The site on this DUF1795 domain-containing protein posed a mixed chemical problem. An exposed strand edge offered backbone hydrogen bonds, a hydrophobic surface stretched between sheet and helix, and the end of that helix was rich in lysine and arginine. A binder had to cover the greasy parts without stranding polar groups away from water. All structures and outcomes here were computed, and none was tested by experiment.

The target sequence: MTRYLTHDVILNLGDEAHEDSTLNMLRFPDRQTTLVIARSPVATTKTLDEALEEQLNVLRKKSKALTITPAKVTRLGSNEHPVDSREMAIQFMVGDKPHYQLQAACLIPGQQRMLVLNYSKPGPLSDDDISHWRALKDELRFA

The starting 85-residue minibinder: RRNGKVVLPVPIVALDRENPDDSVVITIYFYEDENGYIEVDVEVWDDDEVIDADIEVVYEGRTIYVYIEANGKTYTYTIHYIVRQ

Folding the sequences together gives this model.
Amino acid sequence: MTRYLTHDVILNLGDEAHEDSTLNMLRFPDRQTTLVIARSPVATTKTLDEALEEQLNVLRKKSKALTITPAKVTRLGSNEHPVDSREMAIQFMVGDKPHYQLQAACLIPGQQRMLVLNYSKPGPLSDDDISHWRALKDELRFA
Amino acid sequence: RRNGKVVLPVPIVALDRENPDDSVVITIYFYEDENGYIEVDVEVWDDDEVIDADIEVVYEGRTIYVYIEANGKTYTYTIHYIVRQ
């Protein structure tokens, strides 16, 4: 018996083992930007940097169409409830056409999962888009 | 490529925890049609190439189910989005 956890409902799964394979996609049509939210499991013994480095190594090794900046320290959430995070910029090639993405990653508080936020636009992000991205990060709250 | 307007590639690392060299990158390409419905194409990347994969995509309203079999492994994703008009 499997139920999907959506933003419409809350299910009680009790002690049942489960995997959450959900991706969330929000479009901002006036800006032509998109936010994708992904999650991945993380072994209990790994730090954020170890888990992120593991994923970035796979990305670089398995897909040479990417250019990724060094991860830098950032914050998700408010000054009152900050979560230590890393941010990087990714250029991803589809044929000859570049796509630009900002990503932030953190360990989800109280869980053995990494959260990845992916903010992207076909084409370069404007100063207004960067301001919106910063606001999304600053105003984020974990449930 | 679809008859949609926008392609948003999202690379997702599928780690193999027992054998990290077997890890792959699953790239999901998102296309939006004129009514705001989303369609996807999926590629599995290994060794800087798209490898053979059995991919099934099921559309149900604002939910997209993606089922992937590659190299004897199964990967699933459930994508939720909002349709805008």

In the starting model, the first incumbent, the binder's sixth strand paired with the target edge from Ser21 to Met25. Its first strand crossed target Val36, Leu59 and Phe92, while acidic loops met target Lys61 and Lys62.

## Candidate 1: positions 25 and 48

Introducing Val25 to Leu and Asp48 to Glu into the binder kept its predicted affinity about level. On the second strand, valine had touched target Val58, Leu59 and Lys62, whereas leucine touched only Leu59. The loop glutamate retained the backbone bond to target Lys62 but let go of Lys64. Elsewhere, strand pairing extended to target Arg27, perhaps compensating. Neither change was kept.

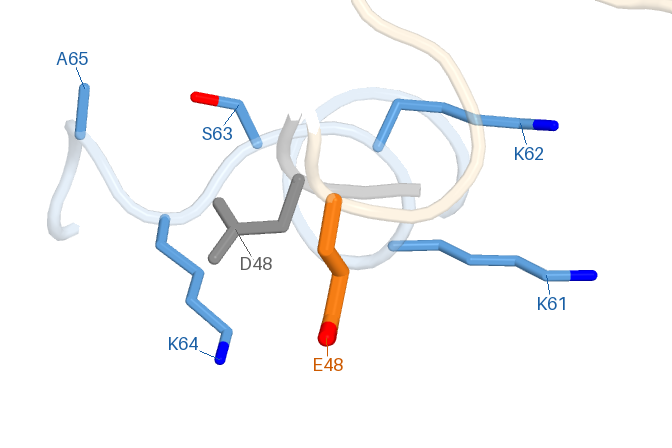
Asp48 to Glu near target Lys62 and Lys64, with the old side chain gray, the new one orange and target residues blue. Each close-up shows one of several predicted models, with close polar atoms joined by dashes; some don't hold up in repeat predictions, and the text doesn't count them.

## Candidate 2: positions 12 and 23

Engineered into the incumbent, Ile12 to Val and Ser23 to Lys loosened predicted binding. First-strand Ile12 had rested on target Leu23, and loop residue Ser23 had sat against target Val58, hydrogen-bonded to Lys62. The candidate could not be placed reliably. A trimmed hydrophobic contact or a positive charge beside the target's lysines could each have been responsible.

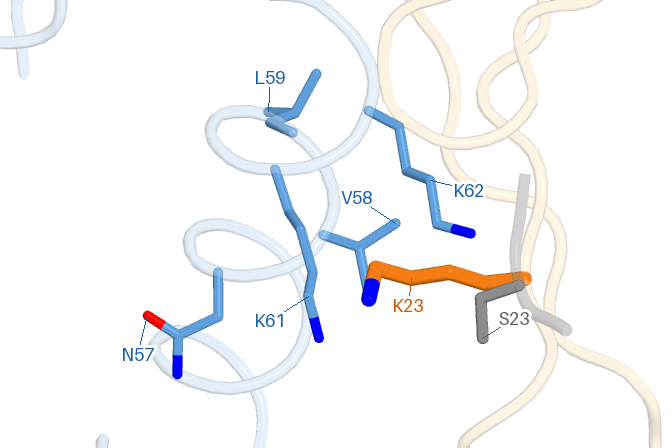
Ser23 to Lys, overlaid on the incumbent's pose beside target Val58, Lys61 and Lys62.

## Candidate 3: positions 12 and 15

The variant with Ile12 to Ser and Leu15 to Asp was expected to bind far more weakly than the incumbent. The original side chains had covered target Leu23 and Glu54, respectively. No dependable complex emerged, but serine would shield a leucine poorly, and an aspartate in that loop would probably repel the target's glutamate.

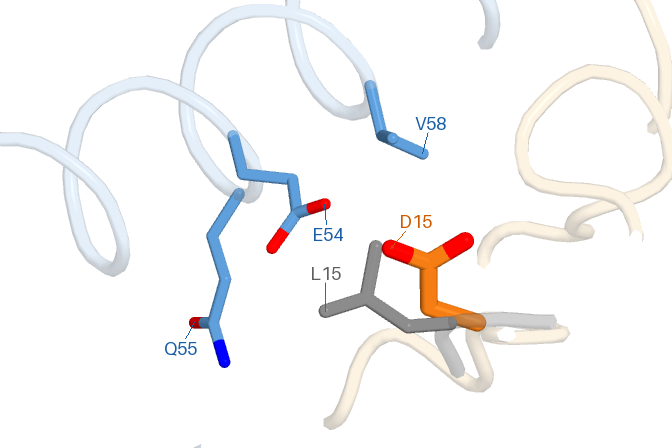
Leu15 to Asp, overlaid on the incumbent's pose near target Glu54, Gln55 and Val58.

## Candidate 4: position 84

With Arg84 changed to Trp, the binder was predicted to bind about equally well. At the end of the sixth strand, arginine had leaned on target Pro29. Tryptophan lay against target Phe28 and paired its backbone with Arg27, while binder Val83 took over the proline contact. The extra contacts brought no clear gain, and the incumbent stayed.

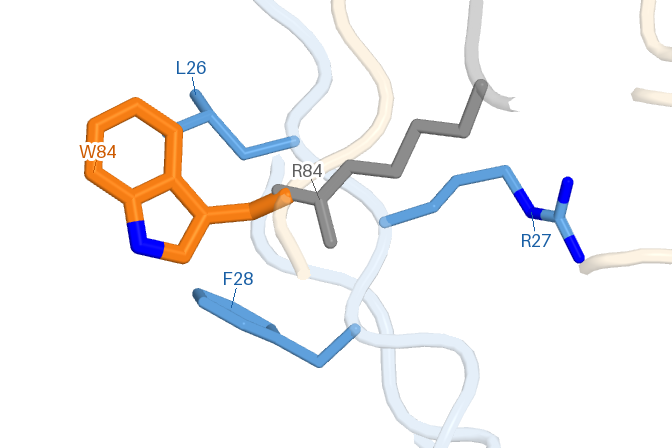
Arg84 to Trp beside target Leu26, Arg27 and Phe28, with the old binder overlaid on the new pose.

## Candidate 5: positions 80 and 82

The takeaway for His80 to Phe with Ile82 to Val was that modelled binding held steady. Phenylalanine reproduced histidine's packing against target Thr22 and its backbone bonds to Leu23 and Met25. Isoleucine had only grazed target Met25, whereas valine paired with Met25 and Arg27. These sixth-strand bonds used the main chain, which may explain the tolerance for different side chains.

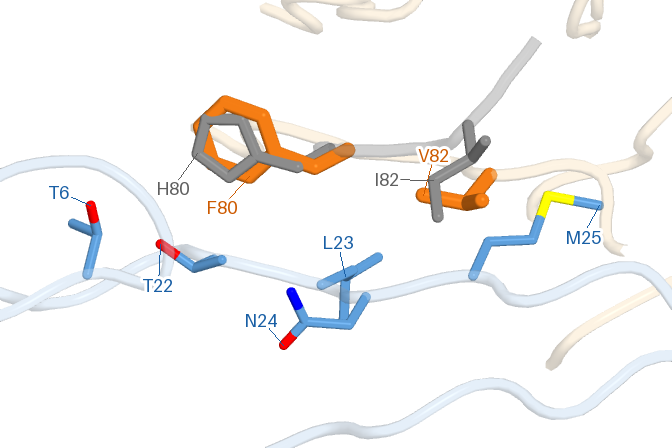
His80 to Phe and Ile82 to Val along target Thr22 through Met25.

## Candidate 6: positions 25 and 78

Introducing Val25 to Leu and Thr78 to Val lowered predicted affinity. Binder Val25 had faced the target helix, and sixth-strand Thr78 had paired with target Ser21 and Leu23. The earlier tolerance of leucine at 25 cast some suspicion on losing the threonine hydroxyl, but neither change was tried alone, and the new pose was too uncertain to interpret.

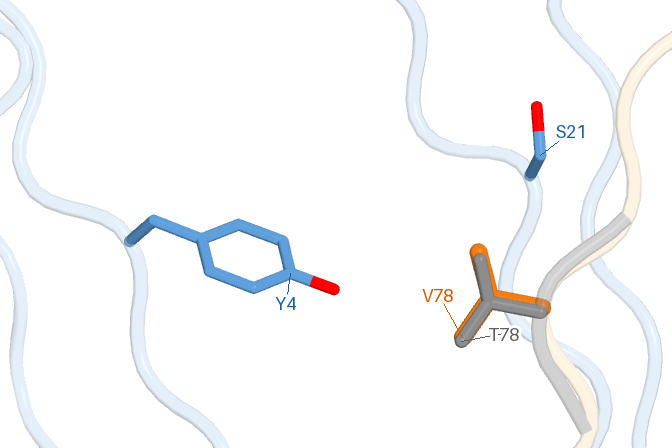
Thr78 to Val near target Tyr4 and Ser21.

## Candidate 7: positions 13 and 78

Built into the incumbent, Val13 to Phe and Thr78 to Phe loosened modelled binding. First-strand Val13 had nestled among target Gln55, Val58 and Leu59, where an aromatic ring might not fit. The other ring could have disturbed pairing with target Ser21 and Leu23. Without a trustworthy pose, both explanations remained conjecture.

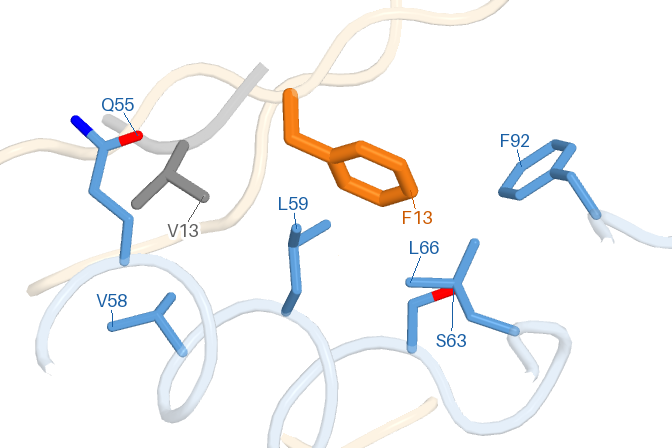
Val13 to Phe, overlaid on the incumbent's pose among target Gln55, Val58 and Leu59.

## Candidate 8: positions 13 and 65

The variant carrying Val13 to Phe and Tyr65 to Phe was predicted to bind more weakly than the incumbent. Its placement was again uncertain. Fifth-strand Tyr65 had made no persistent target contact, so crowding of the target helix by Phe13, shared with the previous candidate, seemed the likelier cause.

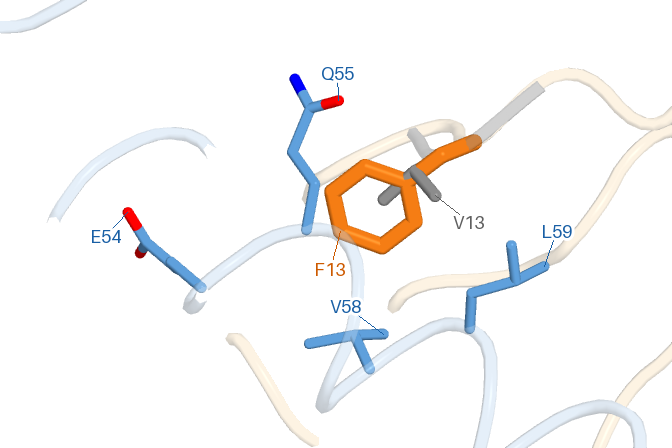
Val13 to Phe beside target Glu54, Gln55, Val58 and Leu59.

## Candidate 9: positions 17 and 48

With Arg17 to Glu and Asp48 to Gly, the binder was expected to bind about as well as before. Loop residue Arg17 had merely brushed target Pro41, and glutamate found no lasting partner. Glycine gave up aspartate's contacts with target Lys64 but kept the backbone bond to Lys62. Binder Trp45 now lay against that Lys64, possibly making up the difference.

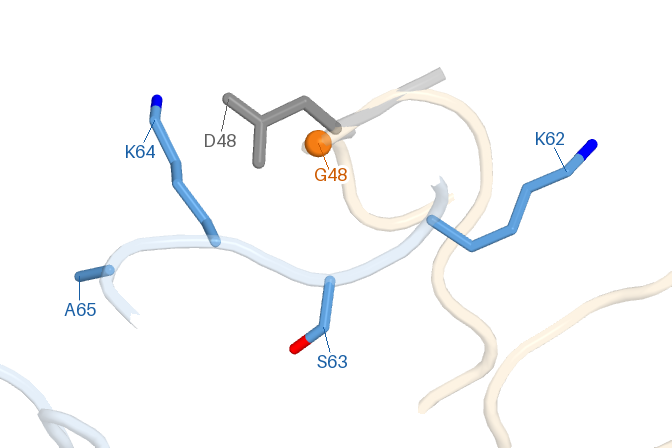
Asp48 to Gly near target Lys62, Ser63 and Lys64.

## Candidate 10: position 65

For Tyr65 to Ile, the upshot was essentially unchanged predicted binding. Neither side chain engaged the target consistently, and small contact shifts elsewhere had no evident net effect. This fifth-strand position appeared peripheral to the interface.

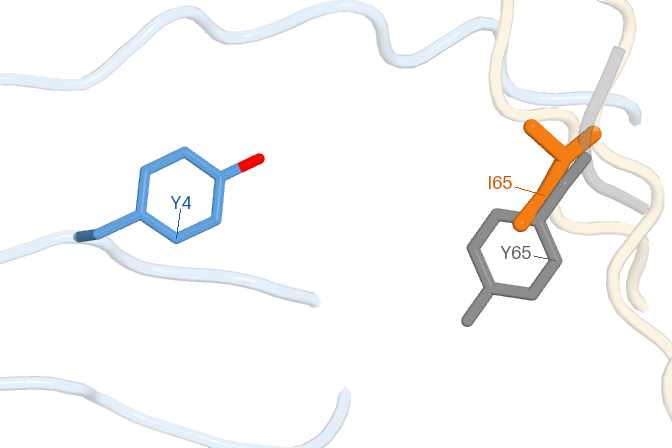
Tyr65 to Ile with target Tyr4.

## Candidate 11: positions 6 and 9

Introducing Val6 to Ala and Pro9 to Ala roughly maintained computed affinity. Position 6, early in the first strand, only skimmed the target with either residue. Ala9 lost proline's packing against target Val94 and His99 but still touched Phe92 and bonded through the backbone to Gln101, which apparently sufficed.

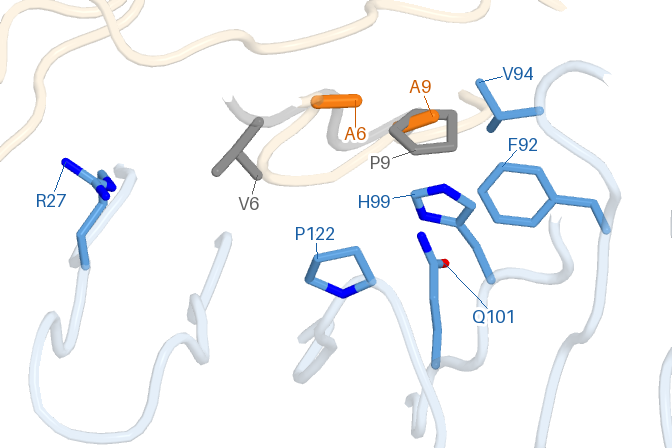
Pro9 to Ala and Val6 to Ala near target Phe92, Val94, His99 and Gln101.

## Candidate 12: position 11

Engineered into the incumbent, Pro11 to Leu preserved predicted binding. Both residues packed from the first strand against target Leu59 and Phe92, suggesting that this patch needed nonpolar cover more than the proline ring itself. The starting design remained the incumbent.

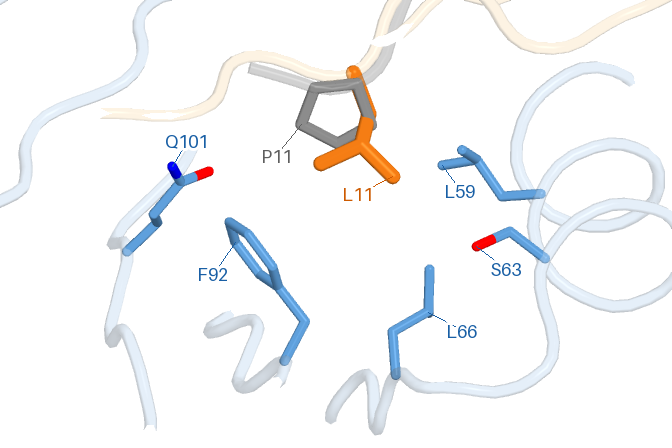
Pro11 to Leu among target Leu59, Leu66 and Phe92.

## Candidate 13: positions 6 and 84

The variant with Val6 to Leu and Arg84 to Gln was expected to bind more strongly than the incumbent. Where valine had hardly reached target Pro122, the longer leucine settled on target Val94 and His99. Glutamine kept the contact with target Pro29 while removing a positive charge near Arg27. Added hydrophobic burial was a plausible cause, though the changes were not separated. Both were carried forward.

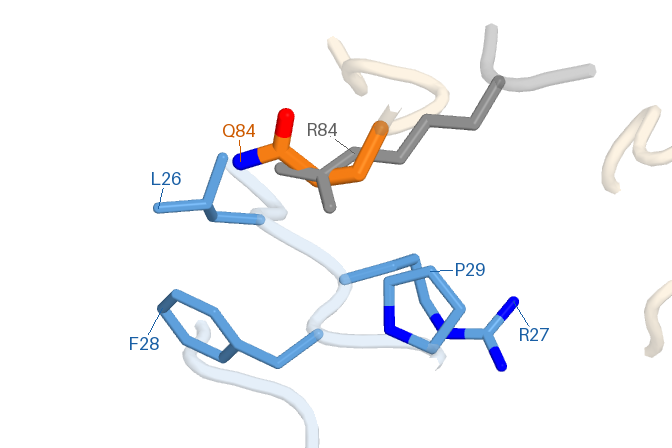
Arg84 to Gln beside target Arg27, Phe28 and Pro29.

## Candidate 14: position 8

With Leu8 changed to Glu, the binder was predicted to bind worse than the new incumbent. This first-strand leucine had covered target Thr34, Val36 and Ser120. Glutamate lost the valine contact and hydrogen-bonded to the serine, probably too little repayment for drawing a carboxylate out of water. Leucine stayed.

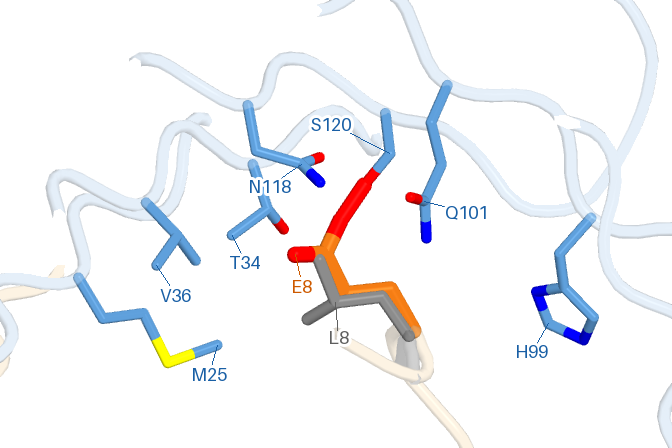
Leu8 to Glu against target Thr34, Val36 and Ser120.

## Candidate 15: positions 23 and 45

The takeaway for Ser23 to Tyr with Trp45 to Gly was a sharp deterioration in modelled binding. Serine had fitted against target Val58 and Lys62, and the third-strand tryptophan had covered target Ser63 and Lys64. No convincing pose was found. Tyrosine may have crowded the helix, while glycine removed a broad packing surface and may have destabilized its own strand.

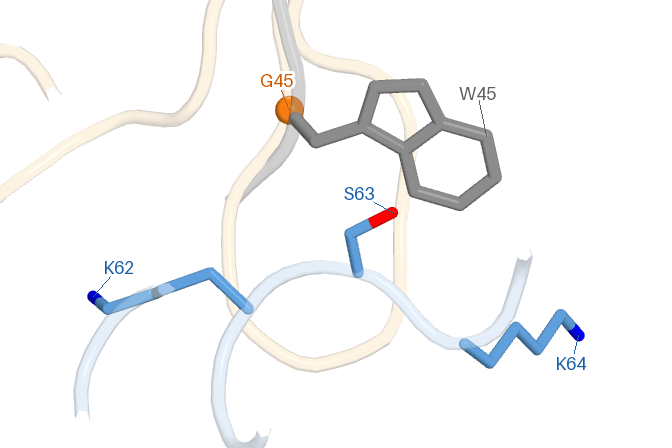
Trp45 to Gly, overlaid on the incumbent's pose beside target Lys62, Ser63 and Lys64.

## Candidate 16: positions 11 and 25

Introducing Pro11 to Lys and Val25 to Leu left predicted affinity about where it was. Lysine retained proline's contacts with target Leu59, Leu66 and Phe92, presumably through its hydrocarbon stem. Leucine lost target Val58 but stayed against Leu59, Lys62 and Ser63. Neither change was adopted.

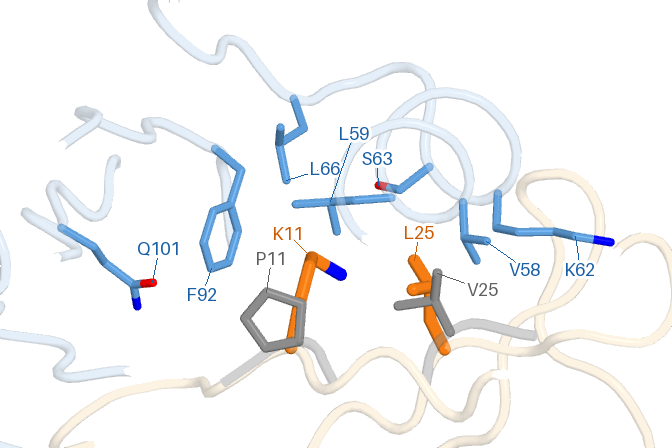
Pro11 to Lys and Val25 to Leu near target Val58, Leu59, Leu66 and Phe92.

## Candidate 17: positions 21 and 79

Built into the incumbent, Asp21 to Lys and Ile79 to Val preserved computed binding. In this incumbent, loop residue Asp21 held target Lys62 by a backbone hydrogen bond and formed no salt bridge. Lysine kept that bond, which may be why the charge reversal was tolerated. On the sixth strand, the smaller valine still reached target Leu23.

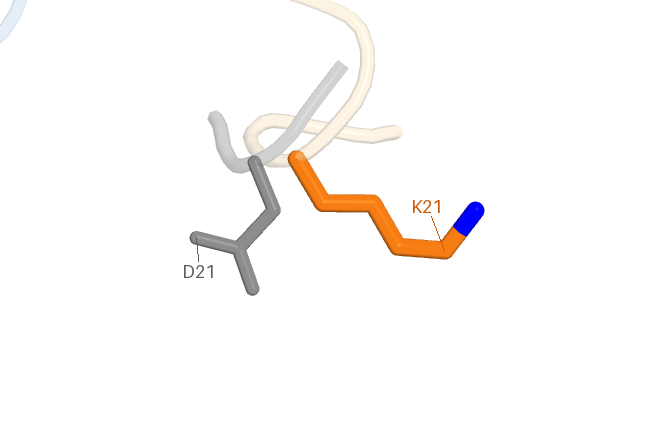
Asp21 to Lys, with no target residue near enough to be drawn.

## Candidate 18: position 48

The Asp48 to Lys variant was expected to show stronger binding than the incumbent. Aspartate had engaged target Lys64. Lysine instead hydrogen-bonded to the backbone of target Arg60 and Ser63 and lay along Lys61, retaining the main-chain bond to Lys62. Net charge would argue against another lysine here, but a helix's C-terminal end exposes carbonyl oxygens, and capping them could explain a gain that neither glutamate nor glycine had shown. Lys48 joined the incumbent.

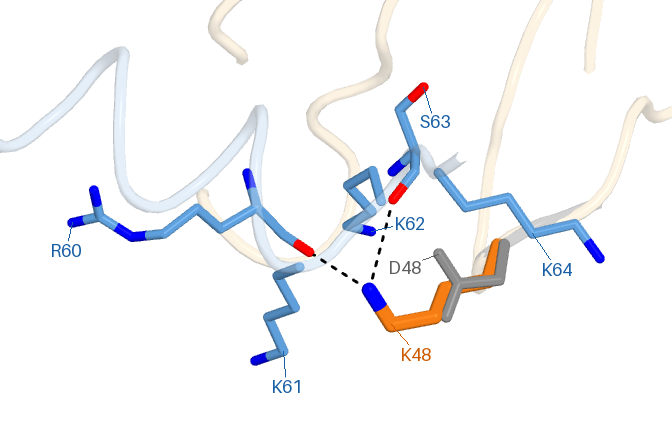
Asp48 to Lys beside target Arg60 through Lys64.

## Candidate 19: positions 10 and 84

With Val10 to Leu and Gln84 to Ile, the binder was predicted to bind far better. First-strand Leu10 kept valine's contact with target Val36 using a larger side chain. In the incumbent, Gln84 had by now paired with target Arg27 and touched Phe28; isoleucine did the same and also reached Leu26. Both changes plausibly buried more nonpolar surface, but their shares could not be separated. Both were kept.

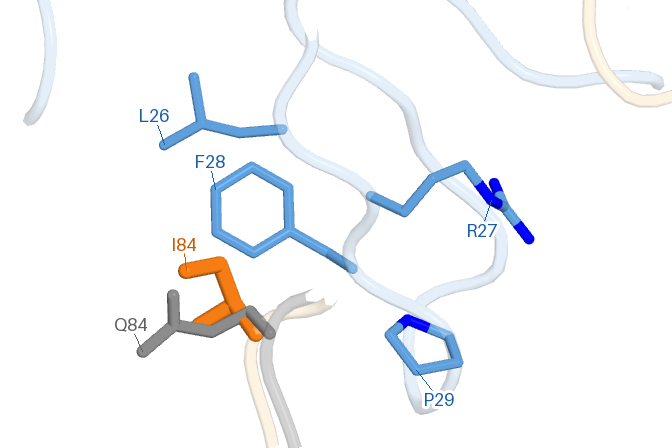
Gln84 to Ile against target Leu26, Arg27 and Phe28.

## What the predictions favored

Candidate 19 was the best overall, with far better predicted binding than the start. It differed by Val6 to Leu, Val10 to Leu, Asp48 to Lys and Arg84 to Ile.

Its sequence: RRNGKLVLPLPIVALDRENPDDSVVITIYFYEDENGYIEVDVEVWDDKEVIDADIEVVYEGRTIYVYIEANGKTYTYTIHYIVIQ

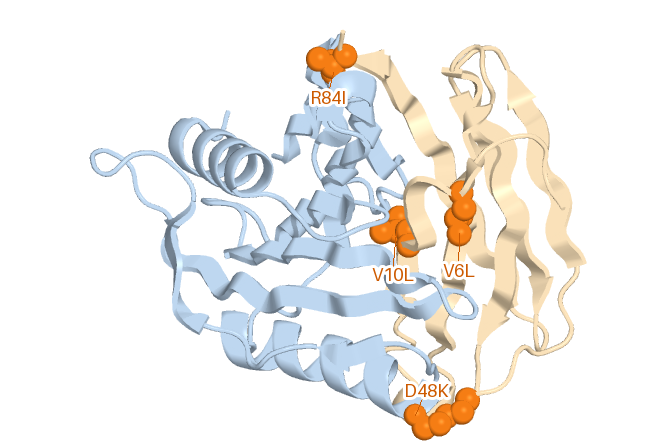
The final complex, with the target pale blue, the binder pale orange and side chains that differ from the start as orange spheres.

The predictions favored a binder whose positions 78, 80, 82 and 84 paired through the backbone with the target edge from Ser21 to Arg27, ending in an isoleucine against target Leu26 and Phe28. Along the binder's first strand, they favored leucines at 6, 8 and 10 over the target sheet, a hydrocarbon surface at 11, and a compact valine at 13 against the helix. Around the helix end, the best arrangement had a small serine at binder position 23, tryptophan at 45, and lysine at 48 donating hydrogen bonds to the target backbone.

The clearest thing to avoid was glutamate at binder position 8, followed by an aromatic ring at 13. Evidence from paired changes also argued, less specifically, against shrinking Ile12, placing an acid at 15, enlarging Ser23, stripping away Trp45 or replacing Thr78 with a hydrophobic residue.